Designing an antibody Fv against a bulb-type lectin domain-containing protein

The target is a bulb-type lectin domain-containing protein from Pseudomonadota.

Target sequence: MGYDVHITRKENWFDKCGPAIALDEWKALTQSDPHMRLDGYASAVVGDGHVLRIDSAGLAVWTAYTGGGGSDCNAWFDFRQGNVVVKNPDGEILRKMWQLAQLLEAKVQGDECEVYGADGHVIL

Starting Fv, numbered sequentially along each chain: VH: QVQLQQSAAELARPGASVKMSCKASGYELTNYRMHWIKQRPGQGLEWIGYIQPNSGYAEYNQKFRDKTTLTADKSSSTAYMQLSSLTSEDSAVYYCAREEKESESFDYWGQGTLVTVSA VL: QAVVTQESALTTSPGETVTLTCRSSTGVVGGGHDVNWVQEKPDHLFTGLIGGTTNRAPGVPARFSGSLIGDKAALTITGAQTEDEAIYFCALDLIRVRVFGGGTKLTVL

Predicted starting complex, target first:
Amino acid sequence: MGYDVHITRKENWFDKCGPAIALDEWKALTQSDPHMRLDGYASAVVGDGHVLRIDSAGLAVWTAYTGGGGSDCNAWFDFRQGNVVVKNPDGEILRKMWQLAQLLEAKVQGDECEVYGADGHVIL
Amino acid sequence: QVQLQQSAAELARPGASVKMSCKASGYELTNYRMHWIKQRPGQGLEWIGYIQPNSGYAEYNQKFRDKTTLTADKSSSTAYMQLSSLTSEDSAVYYCAREEKESESFDYWGQGTLVTVSA
Amino acid sequence: QAVVTQESALTTSPGETVTLTCRSSTGVVGGGHDVNWVQEKPDHLFTGLIGGTTNRAPGVPARFSGSLIGDKAALTITGAQTEDEAIYFCALDLIRVRVFGGGTKLTVL
Repeated sequence: MGYDVHITRKENWFDKCGPAIALDEWKALTQSDPHMRLDGYASAVVGDGHVLRIDSAGLAVWTAYTGGGGSDCNAWFDFRQGNVVVKNPDGEILRKMWQLAQLLEAKVQGDECEVYGADGHVIL
Repeated sequence: QVQLQQSAAELARPGASVKMSCKASGYELTNYRMHWIKQRPGQGLEWIGYIQPNSGYAEYNQKFRDKTTLTADKSSSTAYMQLSSLTSEDSAVYYCAREEKESESFDYWGQGTLVTVSA
Repeated sequence: QAVVTQESALTTSPGETVTLTCRSSTGVVGGGHDVNWVQEKPDHLFTGLIGGTTNRAPGVPARFSGSLIGDKAALTITGAQTEDEAIYFCALDLIRVRVFGGGTKLTVL
């Protein structure tokens, strides 16, 4: 399990050109799923008590994620540059990513361009 | 085995730019994220960002986004960090560190590059 | 910025078990936020110990372990050795923000 995994329509997720997932498509998909919550931002307390808010219009949480036995973990799906990105997904999240990818006519591709199938394993 | 060899110390004036290097040996540079970390004298560590050498994708701490540029050259197995518009607050030691894939640790660090910004 | 808090200093003796902790001002550590532990020895010699909150880096002695205790991340050294005298930093991945703690100076007497 490496770094990041991407839901992408592009041949390679890092391509500057190619078909992109629209932000509104992603939002609509998350809103149609009763187990997705669209947050749209992250925040942190900085120096002398000020709050830093980092807007990410497509930042969503998969609320049905079990986290390997009931831990209070969140599975964040972050919209970036026409892709949806998850950091260090486990098999449960990879299976969810594949399901979402089918609905988006996209694929699930890791940082090193490996492609994931329906069971959360690399194809081939 | 794995080594990260960083370039020599830099002495620069305010407003200038510096570009430092981190040469990887003992492993394939393109297979691992390379992080950059700042340490000011007597202070802790600040995360600057990382680059994925295989794709050229870089992610930055917002604090450093306008200050830094991360690049990599696959053919020379070298990662680079450029600092622009230097001020005295940029005087620090800068480290490169590899992110190991399985443990996700910062397992190997370079020896650091000292940057001194002096009028 | 988020504040990541560590003990400033701890003292232990060879053979004892010591636990260093790491917490965030923004909430519960470990709830989807990966934790790294890094050792600094004199002359800025940095070595990674733990990533992904619990995963020991290759070659790191088994006496080092990472865990969650309550709302904190922890680095435990089981059977401390004199060579473990160092500064220990944690780093938290707080979604789009990666933050180091101030470091804990561990003295082994």

All structures and binding outcomes here are computer predictions, not measurements.

1. Problem: VH Q52 in CDR-H2 rests against target W13, while VL L94 in CDR-L3 makes no lasting contact. What does VH Q52M with VL L94F do? Solution: The variant ranks higher and becomes the working design. The pose shifts, VH M52 stays on W13, and VL F94 settles against target A42, S43, A44, L52, I54 and W76. Covering this largely hydrophobic patch probably helps, though neither mutation is tested alone.

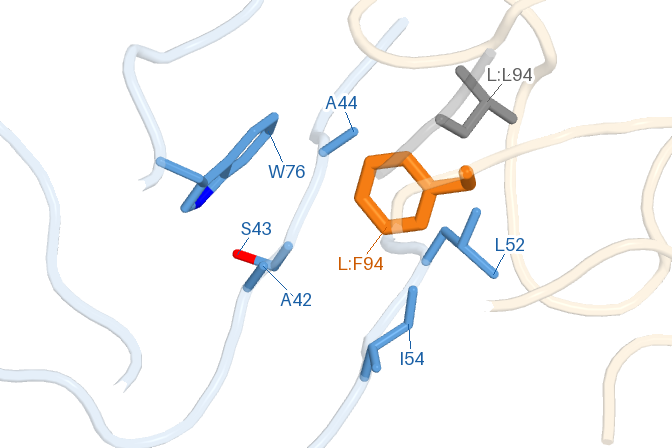
VL L94F beside target A42, L52, I54 and W76, with the old side chain gray, the new orange and target residues blue. These views use one predicted model apiece and draw its polar contacts as dashes; the text follows the consensus of the predictions, so the two can differ.

2. Problem: VH R33 forms salt bridges with target D4 and D111 and hydrogen-bonds to the G2 backbone. VH Y50 grazes target D4, and VH Y57 lies against W13 and F14. How does VH R33M/Y50V/Y57R fare? Solution: It ranks far lower and is dropped. No reliable pose emerges, but losing both the charge pairing and two aromatic rings is a plausible cause.

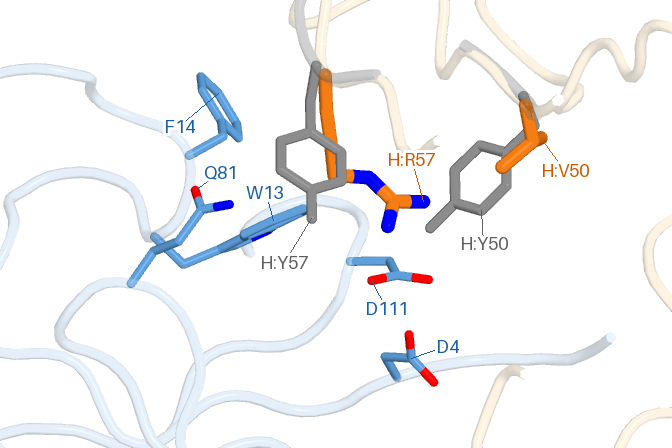
VH Y50V/Y57R laid onto the earlier pose, near target D4, W13 and F14.

3. Problem: VH S55 in CDR-H2 touches target F14. What follows from VH S55N? Solution: The calculation strongly favors it, and it is kept. VH N55 still meets F14, and VL R96 gains a hydrogen bond to the target F79 backbone. The Fv may seat better, although these contacts hardly explain so large a gain.

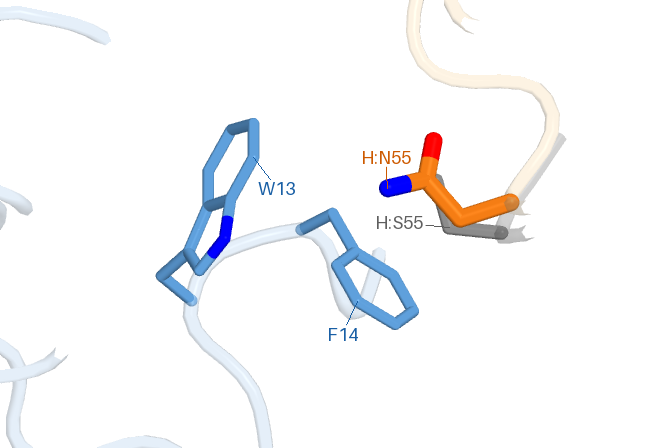
VH S55N beside target W13 and F14.

4. Problem: In CDR-H3, VH E99 touches target M1 and hydrogen-bonds to the G2 backbone, while VH E104 touches both and hydrogen-bonds to N88. VL I95 meets target A42 and W76. Where does VH E99M/E104S with VL I95Y rank? Solution: It ranks much worse and is discarded. The model finds no dependable pose. Lost hydrogen bonds or crowding by the tyrosine could be responsible.

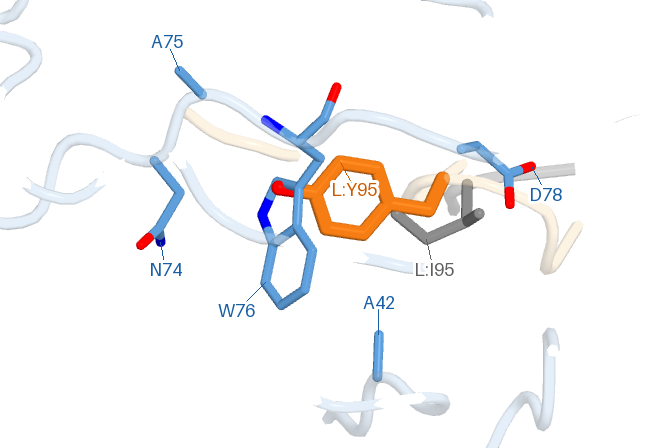
VL I95Y laid onto the earlier pose, near target A42, W76 and D78.

5. Problem: VH H35 in CDR-H1 and VH E99 both contact target M1, the latter also bonding to G2. What about VH H35V/E99Y? Solution: The pair is predicted to bind more weakly and is not kept. Both replacements preserve those contacts, but VH R33 loses its salt bridge to target D4, and VH M52 and E104 lose packing against target D111 and G2, respectively. Reshaping the site around M1 seems to disturb its neighbors.

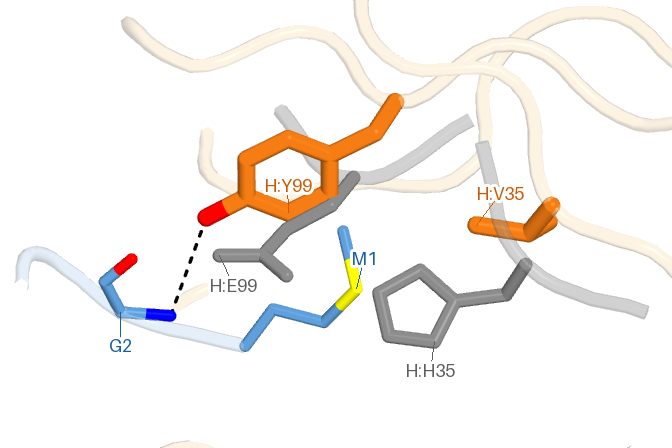
VH H35V/E99Y around target M1 and G2.

6. Problem: VL G31 in CDR-L1 brushes target D72 and N74. What does VL G31I bring? Solution: It is strongly disfavored by the calculation, so glycine stays. The isoleucine finds no stable partner, and VH R33 and E99 lose their hydrogen bonds to the target G2 backbone. The loop may need glycine's small size or flexibility.

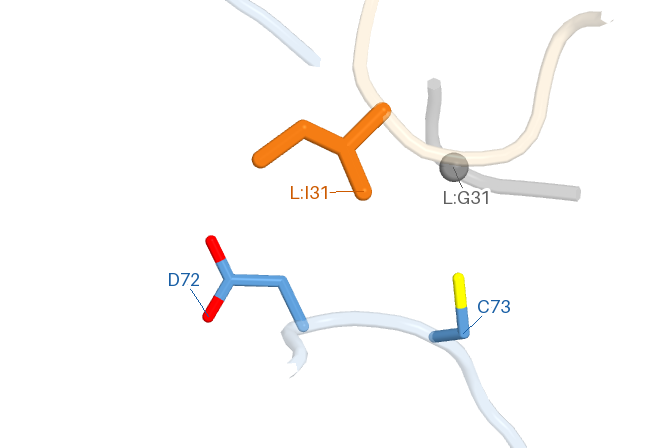
VL G31I near target D72 and C73, with the old binder laid onto the new pose.

7. Problem: VL G32 has no consistent contact with the target. How does VL G32I compare? Solution: It ranks far lower and is set aside. VL I32 reaches target W76 and VL R96 packs against target D78, but the pose shifts. Accommodating a branched side chain probably costs more than these contacts return.

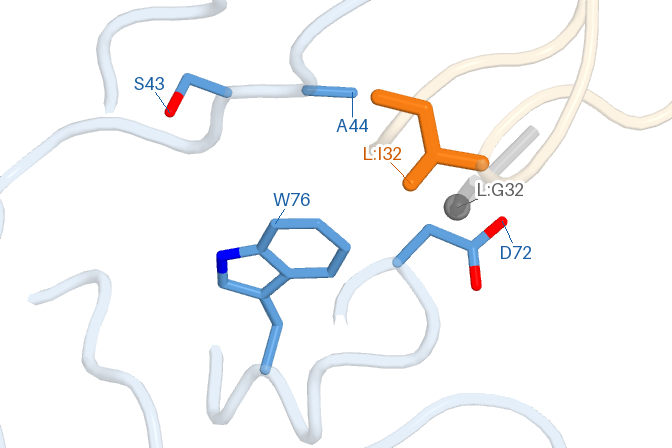
VL G32I near target S43, D72 and W76, with the old binder laid onto the new pose.

8. Problem: VH N55 sits against target F14. What happens with VH N55H? Solution: The variant ranks worse, and asparagine remains. Histidine touches both target W13 and F14, so the contacts do not explain the loss. Its ring may simply fit less well than the amide.

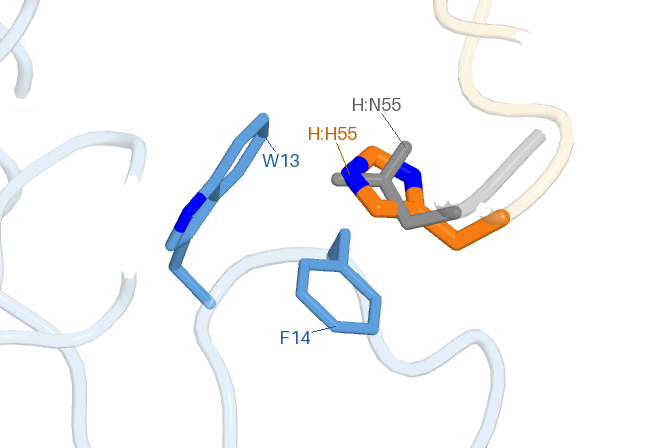
VH N55H beside target W13 and F14.

9. Problem: VH E104 contacts target M1, G2 and N88, VL V28 has no regular partner, and VL R98 skims target M1. What comes of VH E104R with VL V28A/R98L? Solution: This combination is predicted to bind more tightly and becomes the working design. VH R104 packs against target G2 and N88, keeping the N88 hydrogen bond, VL A28 grazes target N74, and VL L98 rests on M1. Target K87 gains a backbone hydrogen bond from VL I95 but loses a salt bridge with VL D34. Leucine plausibly suits the nonpolar methionine better than arginine does, but the credit cannot be divided.

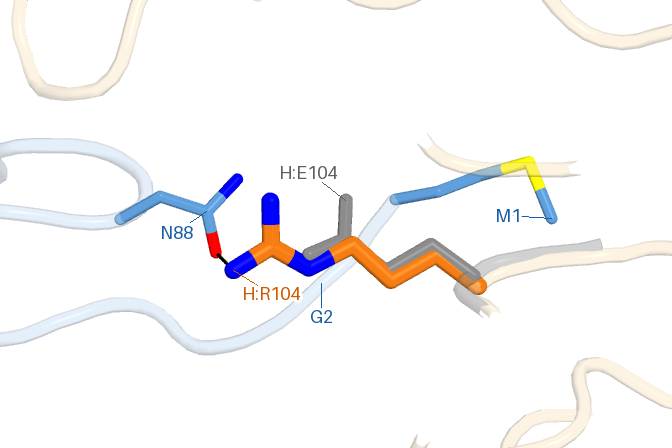
VH E104R beside target M1, G2 and N88.

10. Problem: VH Y57 lies on target W13, VL G27 brushes target W76, and VL F94 covers the patch around target L52 and I54. How does VH Y57L with VL G27L/F94V do? Solution: Predicted binding is much weaker, and the mutations are dropped. With no trustworthy pose, the loss of two aromatic contacts is only a likely explanation.

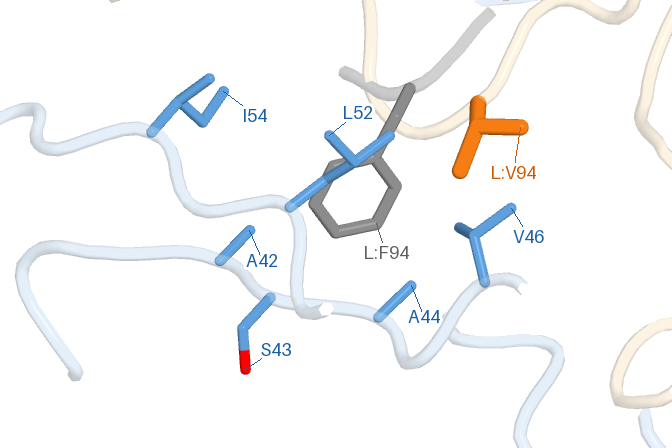
VL F94V near target A42, A44, L52 and I54.

11. Problem: VH M52 contacts target W13 and D111. What is the effect of VH M52F? Solution: It ranks lower, so methionine is retained. Phenylalanine keeps both partners, but VL I95 loses touch with target L59. A flexible chain may fit here more easily than a rigid ring.

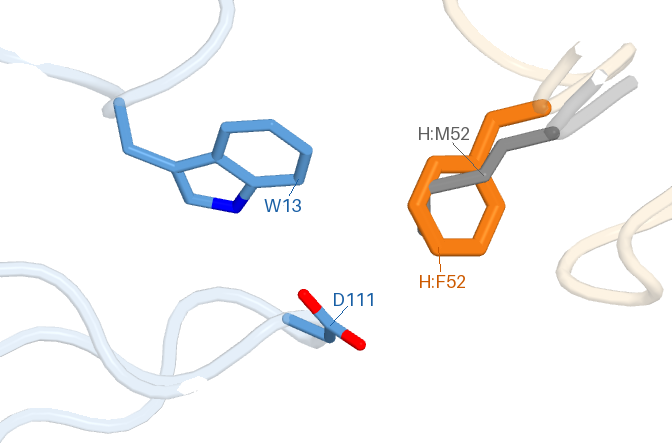
VH M52F beside target W13 and D111.

12. Problem: VL V97 in CDR-L3 leans on target I54. Where does VL V97T land? Solution: It ranks about the same and is not adopted. Threonine, shaped much like valine, still meets I54, which may explain the tolerance. The VH R104 hydrogen bond to target N88 and the VL I95 contact with target L59 disappear without evident cost.

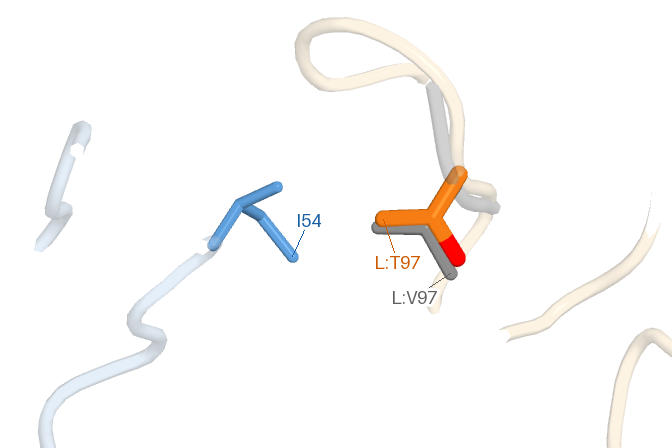
VL V97T beside target I54.

13. Problem: VH S103 has no lasting contact, VL V29 touches target N74 and A75, and VL F94 occupies its hydrophobic patch. What does VH S103I with VL V29G/F94Y yield? Solution: The ranking is essentially unchanged, and the working design stands. VH I103 remains unengaged, and VL G29 only grazes target C73 and N74. VL Y94 keeps the ring's contacts and adds a hydrogen bond to the target S43 backbone. Gains and losses may cancel in this step.

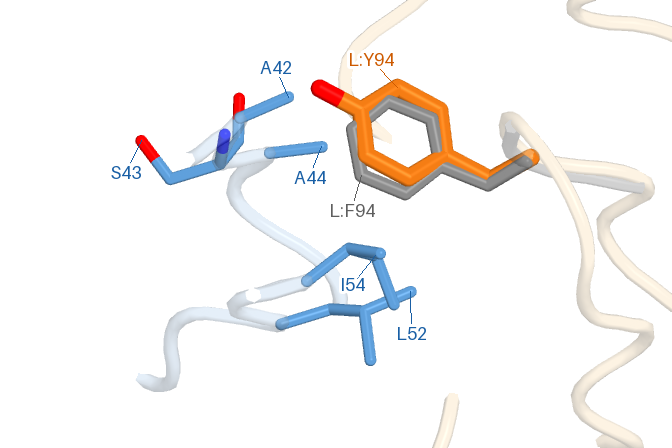
VL F94Y among target A42, S43, A44, L52 and I54.

14. Problem: VL G27 in CDR-L1 lightly touches target W76. How is VL G27K received? Solution: It ranks roughly level and is not carried forward. Lysine packs against target D72, while target N88 exchanges its hydrogen bond with VH R104 for one with the VL G32 backbone. Apparently this glycine position has room for a long side chain.

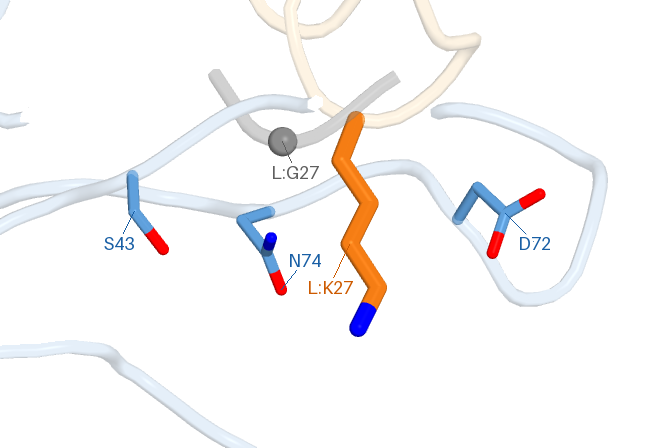
VL G27K near target S43, D72 and N74.

15. Problem: VH E99 engages target M1 and G2, VL G31 shares a backbone hydrogen bond with target N88, and VL F94 spans the hydrophobic patch. What results from VH E99L with VL G31L/F94N? Solution: The calculation heavily disfavors it, and it is discarded. In a shifted pose, VH L99 has no stable contact, while VL L31 and N94 merely brush target N74 and I54, respectively. All three sites lose their hold, so each mutation may contribute.

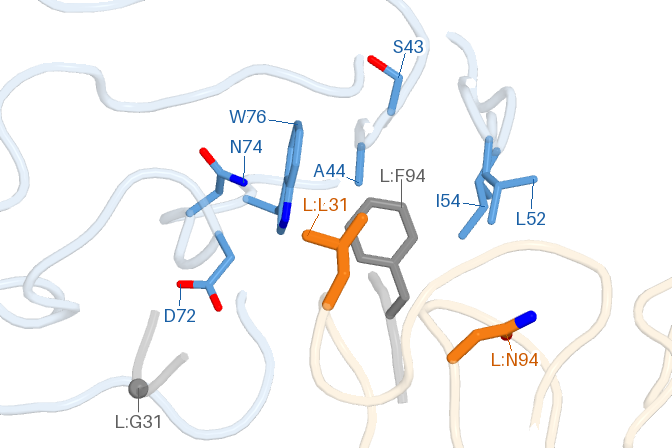
VL G31L/F94N near target L52, I54, N74 and W76.

The best design comes from step 9 and ranks far higher than the start. It carries VH Q52M/S55N/E104R and VL V28A/L94F/R98L.

Final sequence: VH: QVQLQQSAAELARPGASVKMSCKASGYELTNYRMHWIKQRPGQGLEWIGYIMPNNGYAEYNQKFRDKTTLTADKSSSTAYMQLSSLTSEDSAVYYCAREEKESRSFDYWGQGTLVTVSA VL: QAVVTQESALTTSPGETVTLTCRSSTGAVGGGHDVNWVQEKPDHLFTGLIGGTTNRAPGVPARFSGSLIGDKAALTITGAQTEDEAIYFCALDFIRVLVFGGGTKLTVL

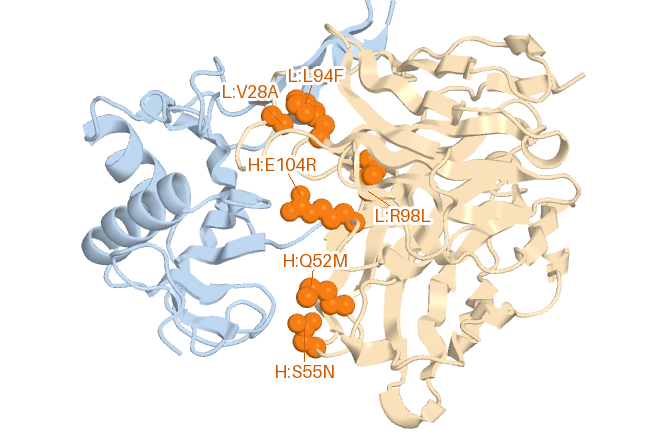
The final complex, with the target pale blue, the binder pale orange and side chains that differ from the start as orange spheres.

The predictions favor an aromatic ring at VL 94 over target A42, A44, L52 and I54, with VL I95 reaching target L59 and W76. At target W13 and F14, they favor flexible VH M52, aromatic VH Y57 and especially the amide of VH N55, the only gain traced to a single mutation. Around target M1, G2 and N88, the preferred design combines hydrogen bonds from VH E99 and R104 with nonpolar packing from VH F106 and VL L98. It also retains salt bridges from VH R33 to target D4 and D111, VH K101 to target E112, VL D93 to target K87, and VL R96 to target D78.

The predictions argue against isoleucine in place of VL G31 or G32, phenylalanine at VH 52 and histidine at VH 55. Replacing VH R33, Y57 or E99, or removing the ring at VL 94, is also disfavored, though only combined mutations support this. VL 27 tolerates lysine and VL 97 threonine, and extra contacts alone do not ensure tighter predicted binding.